Q: What surface does the binder cover on its target, a cupin domain-containing protein from Halobacteria?

A: It lays two helices across largely hydrophobic strands edged by loops bearing acidic residues. All structures and binding outcomes here are computed, not measured.

Q: Here is the target, possibly one domain of the protein: MSDEPNEAREPRESHTSRIVRPADDWTGESDDGSRWKRLAQLAGGDRLGCTLEELLPGHDPLPYHYHTANEEAMYVLDGRGTLRTPAGEAEVRAGDYVSFPVGEDGAHTVENASQTPLRYLAVSTMIEPDVVVYPDEETLCVNVGAAPGRPRGEFTLRKSFSMRDGSDV

And the starting 73-residue minibinder: MKKKIERRERLLVKAIAVAAEMLQELGSPESLDEILERYARRFGRIMPKGSPGERTPENIERWMARAKERIAQ

Computed backbone of the complex, before any changes:
Amino acid sequence: MSDEPNEAREPRESHTSRIVRPADDWTGESDDGSRWKRLAQLAGGDRLGCTLEELLPGHDPLPYHYHTANEEAMYVLDGRGTLRTPAGEAEVRAGDYVSFPVGEDGAHTVENASQTPLRYLAVSTMIEPDVVVYPDEETLCVNVGAAPGRPRGEFTLRKSFSMRDGSDV
Amino acid sequence: MKKKIERRERLLVKAIAVAAEMLQELGSPESLDEILERYARRFGRIMPKGSPGERTPENIERWMARAKERIAQ
């Protein structure tokens, strides 16, 4: 029995895996070079979503939408964005925080109509089930097994409906 | 105008009922009633403007009953 050296503190399994660093790989990238890092997923979060978004000038934004179960928010780290909400359009810039509550009042989309990258944290709850509403497309989308900040996977179920006539889409 | 609001409300209730069934399919131990009640109480304000989407006990009960009708079909 010669093990006193290795009764040293067992490494906390989760400590380094719960830290995401700037040098860690991006989770995904679009054709135009805009990219995202799903911080909460990488760090083992399962109830709070947090994604670092980097949108290059002219990137096609996510469609204007709101959630029926999840609250979302954004915090701008760098650059400028054009935010559309039910109140109209507004510029957002570094240091700004925007809340997107559940329901129509939280409807939003953000685009980068500027000349430099827009970087922000997209923050959310991860409550299931959730229905996402896309008012411009007149579409409802059910997602289960996924949430804002946690991508679809093997155990995701989805179903979408047209708000125009109720048909599956 | 009223037809559009009623259609949107009907379709939203359908989508929520489907969402509750799908959560059970993925293995939630909650009953459909529990999922629908949890959802409805949290999100009664999600009904289209012009509907009685306020989170009152009466509206929650009406919304729950409608979702259960859709599930039974």
């Amino acid at each position: 029995m010669s093990d006193e050296p290795n009764e040293a503190r067992e490494p906390r399994e989760s400590h380094t895996s719960r830290i995401v660093r700037p040098a860690d790989d991006w989770t995904g990238e679009s054709d135009d070079g805009s990219r995202w890092k799903r911080l909460a997923q990488l760090a083992g979060g399962d109830r709070l979503g947090c994604t670092l978004e980097e949108l290059l000038p002219g990137h096609d934004p996510l469609p204007y939408h709101y959630h029926t179960a999840n609250e979302e928010a954004m915090y701008v780290l760098d650059g400028r964005g054009t935010l559309r909400t039910p109140a109209g359009e507004a510029e957002v810039r570094a240091g700004d925080y925007v809340s997107f509550p559940v329901g129509e009042d939280g409807a939003h989309t953000v685009e980068n109509a500027s000349q430099t990258p827009l970087r922000y944290l997209a923050v959310s709850t991860m409550i299931e089930p959730d229905v996402v509403v896309y008012p411009d497309e007149e579409t409802l989308c059910v997602n289960v097994g996924a949430a804002p900040g946690r991508p679809r996977g093997e155990f995701t179920l989805r179903k979408s409906f047209s708000m125009r006539d109720g048909s599956d889409v | 105008m009223k037809k559009k609001i009623e259609r949107r409300e009907r379709l939203l209730v359908k989508a929520i009922a489907v969402a509750a069934e799908m959560l059970q399919e993925l293995g939630s131990p909650e009953s459909l009633d529990e999922i629908l009640e949890r959802y409805a109480r949290r999100f009664g304000r999600i009904m289209p403007k012009g509907s009685p989407g306020e989170r009152t006990p009466e509206n929650i009960e009406r919304w729950m009953a409608r979702a259960k009708e859709r599930i039974a079909q």

Each trial mutates the incumbent, the best design so far. Residues we number below 50 are the binder's, and the rest are the target's.

In the first helix, Ala19 packs against target Pro129 and Val142, and Ala20 grazes Pro129. What's the likely effect of A19M with A20L?

A: Likely a large loss in binding, with no reliable pose. The larger side chains may not fit where the helix lies close to the target.

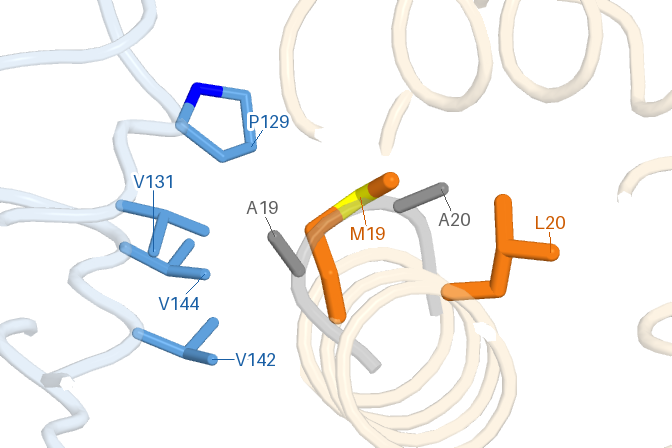
A19M and A20L near Pro129 and Val142, with old side chains gray, new ones orange and target residues blue. The close-ups each come from a single predicted structure, whose polar contacts are dashed; the text counts only contacts that most of the models share.

Q: Suppose K14R, A15F and A19R are introduced. Lys14 and Ala15 touch target Phe161, and Ala15 also meets Val131 and Leu140.

A: Binding would probably weaken sharply, and no dependable pose emerges. Bulk and charge may overwhelm this hydrophobic patch.

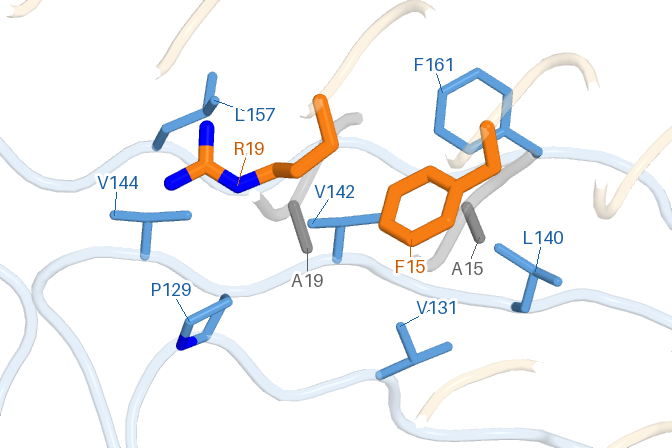
A15F and A19R near Pro129, Leu140 and Phe161.

Q: Leu12 skims target Thr68, Val131 and Leu140. What is the net effect of L12H with A19N?

A: A large predicted loss, again without a trustworthy pose. Polar groups may be costly to bury here.

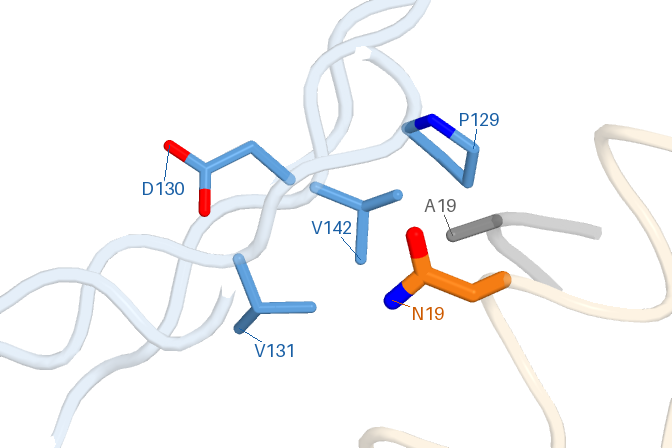
A19N near Pro129 and Val142.

Q: In the second helix, Arg38 hydrogen-bonds to target Glu128's backbone and Ile46 rests on Thr68. Does the K14F, R38V, I46Y variant gain or lose affinity?

A: It is predicted to lose heavily, and its placement is uncertain. The new rings might crowd the interface, but no mutation is tested alone.

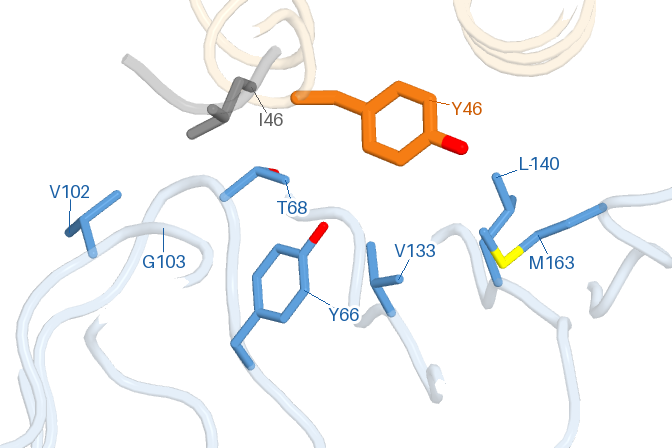
I46Y near Tyr66, Thr68 and Leu140.

Q: Ile16 brushes target Val131, and Arg45 brushes Val102. Are K14N, I16L and R45I together expected to enhance or reduce affinity?

A: To reduce it greatly. With no reliable pose, contacts cannot explain why.

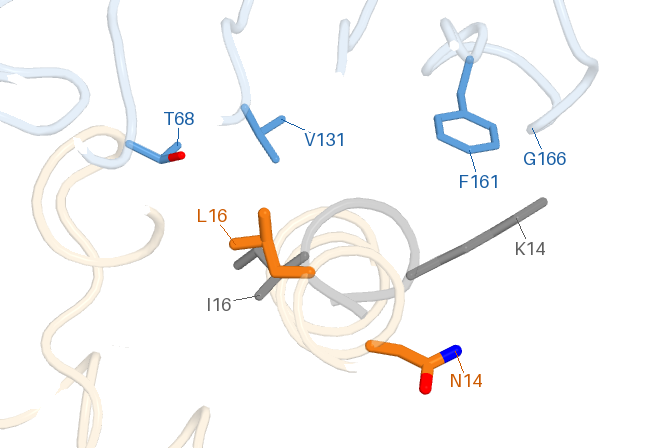
K14N and I16L, overlaid on the incumbent's pose, near Val131 and Phe161.

Q: Arg7 hydrogen-bonds to the backbone of target Met163 and Arg164. What's the likely effect of R7E, I16E and A20N?

A: Likely a steep loss, with no convincing pose. Added negative charge may suit this acidic target poorly.

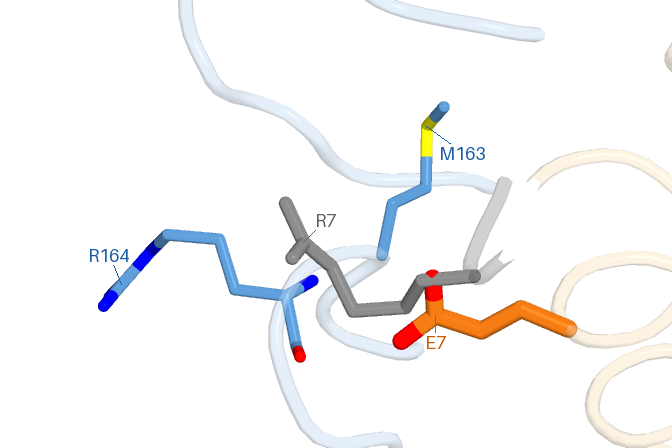
R7E near Met163 and Arg164.

Q: Met1 and Phe43 make no steady target contact, and Arg45 only grazes Val102. Suppose we introduce M1S, F43L and R45H.

A: Binding would likely improve, making this the incumbent. His45 packs against Val102, while Ser1 and Leu43 make no steady contact. The compact ring may fit that loop better, though the credit cannot be separated.

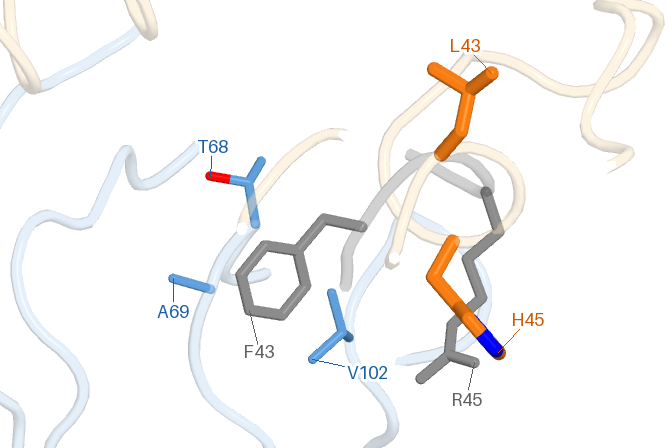
R45H and F43L, with Thr68, Ala69 and Val102.

Q: Leu11 touches target Met163 and Gly166, and Leu23 touches Glu128, Pro129 and Val144. What is the net effect of L11Y with L23V?

A: A predicted net loss. Tyr11 reaches Phe161 and hydrogen-bonds to the backbone of Asp165 and Gly166, but Val23 leaves Glu128. The binder's Ala15 and Val18 lose Phe161, suggesting that the ring displaces useful packing.

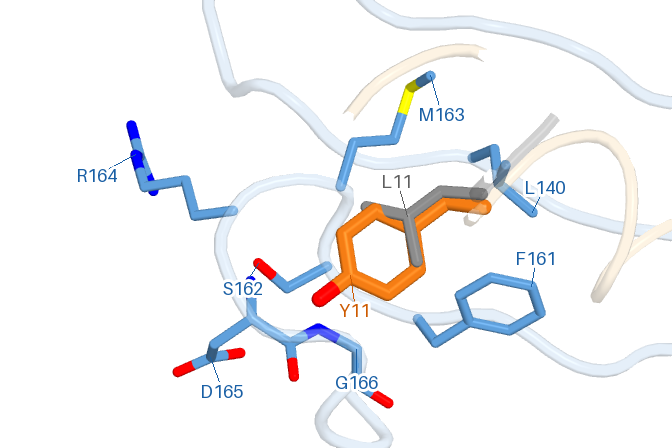
L11Y near Phe161, Asp165 and Gly166.

Q: Tyr39 packs on target Thr68, Ala69 and Pro129 and hydrogen-bonds to nearby backbone. Does A19Q with Y39Q gain or lose affinity?

A: It loses affinity in the prediction. Gln39 keeps only Pro129, and Gln19 trades Val142 for backbone hydrogen bonds to Asp130 and Asn143. These may not repay burying an amide.

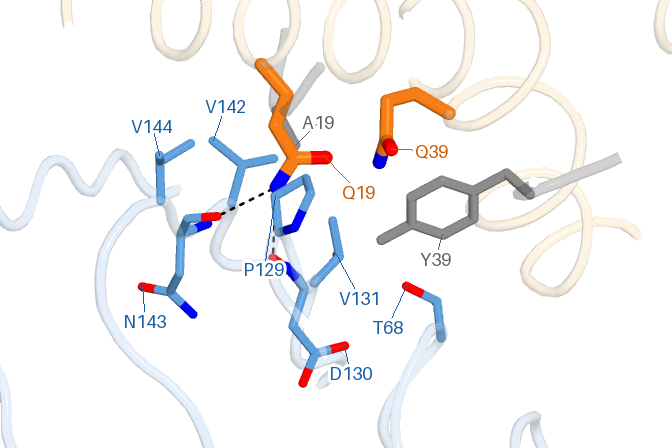
A19Q and Y39Q near Pro129, Asp130 and Asn143.

Q: Leu26 lies on target Val144 and Leu157, and Arg42 skims Val102. Are L26R, Y39A and R42N expected to be enhancing or reducing?

A: Expected to be strongly enhancing, and all are carried forward. Arg26 forms a salt bridge with Glu128 while packing on Val144 and Phe155. Ala39 hardly touches the target, but Asn42 packs on Ala69 and Pro129 and hydrogen-bonds with Thr68 and the backbone of Glu128 and Pro129. Removing the tyrosine plausibly lets Asn42 take over its role.

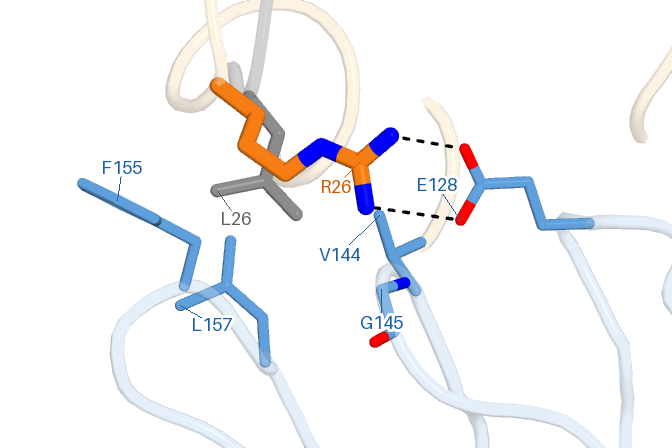
L26R near Glu128, Val144 and Phe155.

Q: Lys14 now pairs with target Asp168 and Arg26 with Glu128, while Glu25 rests on Leu157. What's the likely effect of K14R, E25A and R26H?

A: Likely a loss. Arg14 preserves the lysine's contacts, but Ala25 nearly leaves Leu157, and His26 packs without the salt bridge. Those missing interactions probably matter.

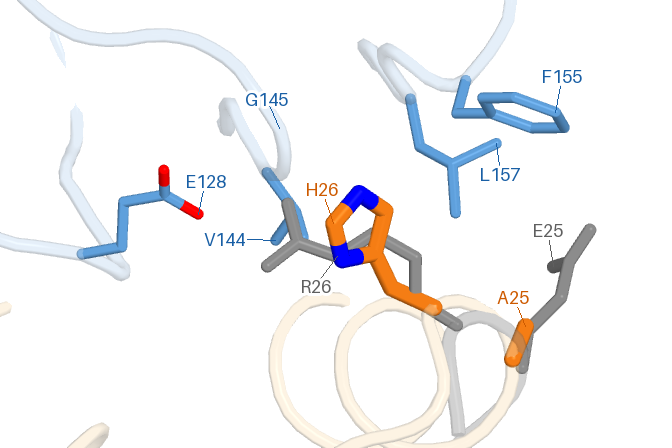
R26H and E25A near Glu128 and Leu157.

Q: Ala15 now just brushes target Val142, and Arg38 contacts Glu128's backbone and Pro129. Suppose A15V and R38K go in.

A: Probably little change in binding, so the incumbent stays. Val15 packs on Val142 and Phe161, but Lys38 and Asn42 lose hydrogen bonds, perhaps cancelling the benefit.

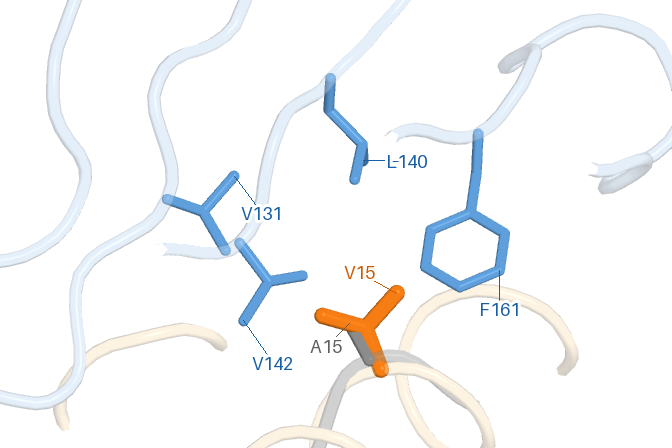
A15V near Val142 and Phe161.

Q: His45 packs on target Thr68 and Val102. What is the net effect of A15I, R38M and H45L?

A: No real predicted effect, and none is kept. Ile15 reaches Leu140, Val142 and Phe161, and Leu45 adds Gly103. Met38 retains Pro129 but loses the hydrogen bond, possibly offsetting that packing.

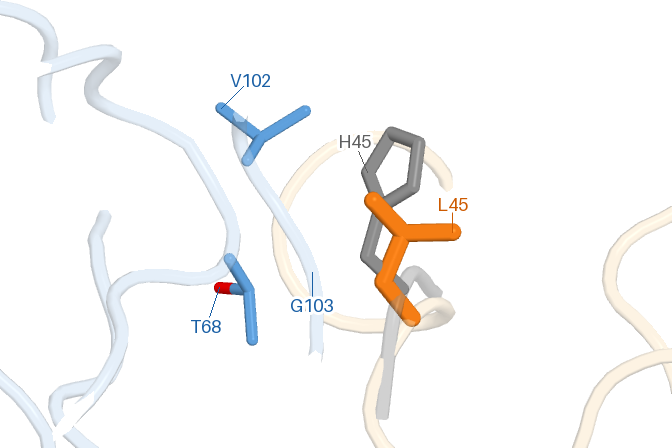
H45L near Thr68, Val102 and Gly103.

Q: Arg41 has no steady target contact, while Leu43 now covers Pro129, Asp130 and Val131. Does R41E with L43F gain or lose affinity?

A: Neither, as modelled, so the incumbent stands. Glu41 stays clear and Phe43 adds Val142, but Asn42 loses hydrogen bonds. The ring seems tolerated without helping.

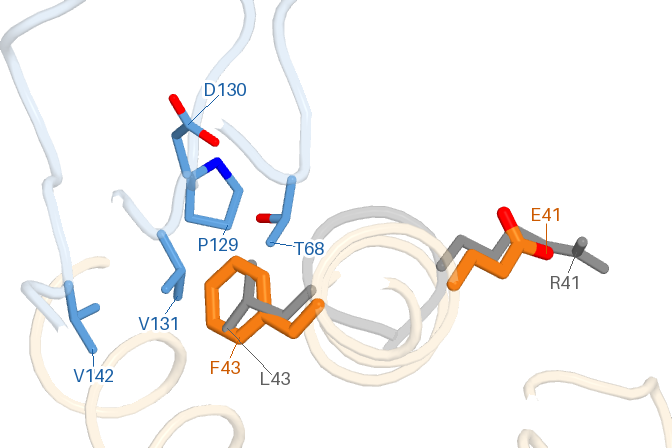
L43F and R41E, with Pro129, Val131 and Val142.

Q: Ala19 and Leu43 share target Pro129, and His45 meets Thr68 and Val102. Are A19N, L43I and H45N expected to be enhancing or reducing?

A: Expected to be strongly reducing. Asn19 still touches Pro129, but Ile43 keeps only Val131, and Asn45 gives up Val102 while hydrogen-bonding to Thr68's backbone. Thinner hydrophobic packing is a plausible cause.

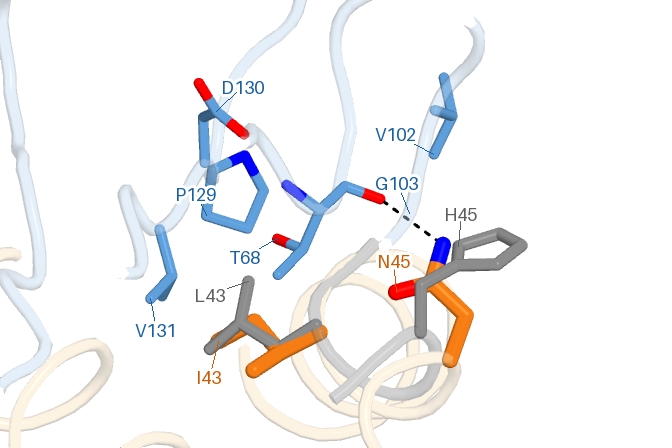
H45N and L43I near Thr68, Val102 and Val131.

Q: Ala15 grazes target Val142, and Ile46 now sits on Val131. What's the likely effect of A15L with I46L?

A: Likely a gain, giving a new incumbent, although Lys14 loses its salt bridge. Leu15 packs on Leu140, Val142 and Phe161, and Leu46 moves onto Leu140. Ile15 reached the same residues without a net gain, so leucine's shape or the accompanying mutations may make the difference.

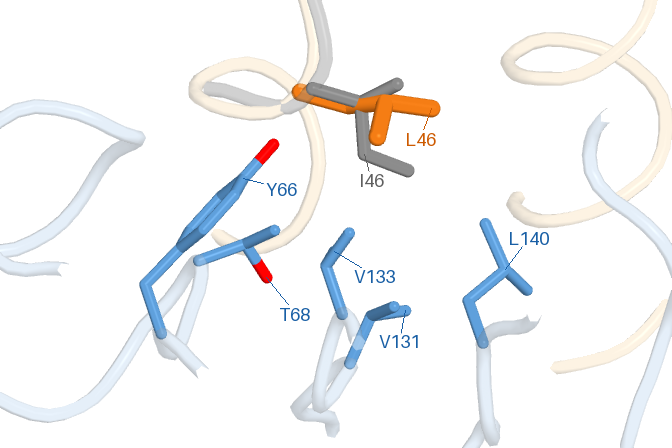
I46L near Val131 and Leu140.

Q: Met22 spans target Val142, Val144, Leu157, Arg158 and Lys159, and Leu23 touches Pro129 and Val144. Suppose we introduce M22I and L23M.

A: Binding would probably weaken. Met23 keeps the leucine's partners, but Ile22 holds only Val144 and Leu157. The shorter, branched side chain apparently lacks methionine's reach.

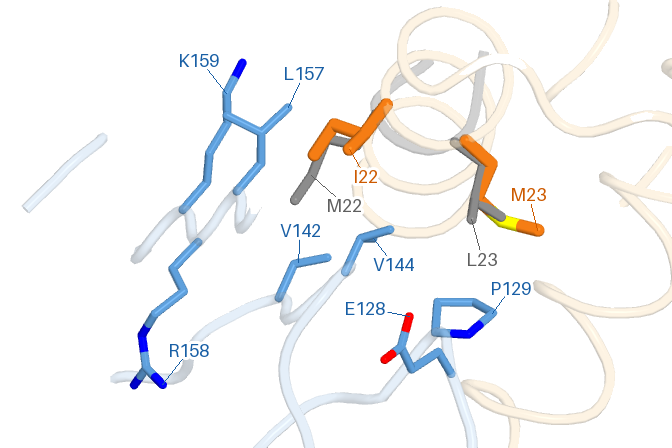
M22I and L23M near Val142, Val144 and Leu157.

Q: Which design is best overall?

A: The one carrying M1S, A15L, L26R, Y39A, R42N, F43L, R45H and I46L. It has a confidently modelled interface and is predicted to bind far better than the start.

Its sequence is: SKKKIERRERLLVKLIAVAAEMLQERGSPESLDEILERAARNLGHLMPKGSPGERTPENIERWMARAKERIAQ

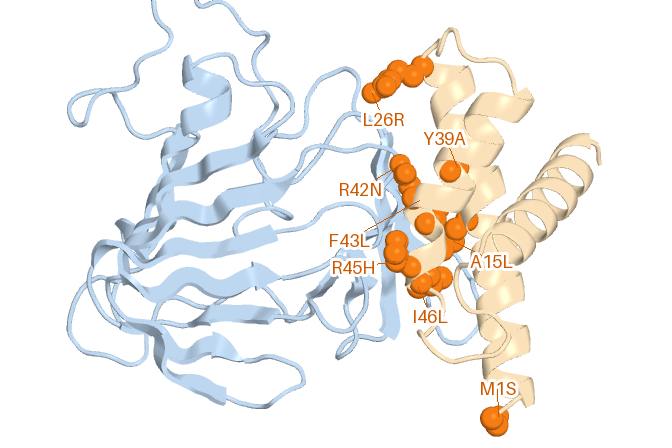
The final complex, target pale blue and binder pale orange, with side chains that differ from the start as orange spheres.

Q: What does this target want from a binder?

A: The predictions favor a hydrophobic core: Leu15 and Val18 on target Phe161, a long, flexible Met22 across Val142 and Leu157, Leu23 and Leu43 on Pro129, and Leu46 on Leu140. At the edges, they favor Arg26 pairing with Glu128, Asn42 hydrogen-bonding to backbone alongside a small Ala39, and histidine or leucine at 45 against Val102.

They argue against enlarging Ala19, since every variant that does so fares worse, and against trading hydrophobic packing for hydrogen bonds, shortening Met22 or giving up the Arg26 salt bridge. Because mutations always come in groups, each preference remains an inference.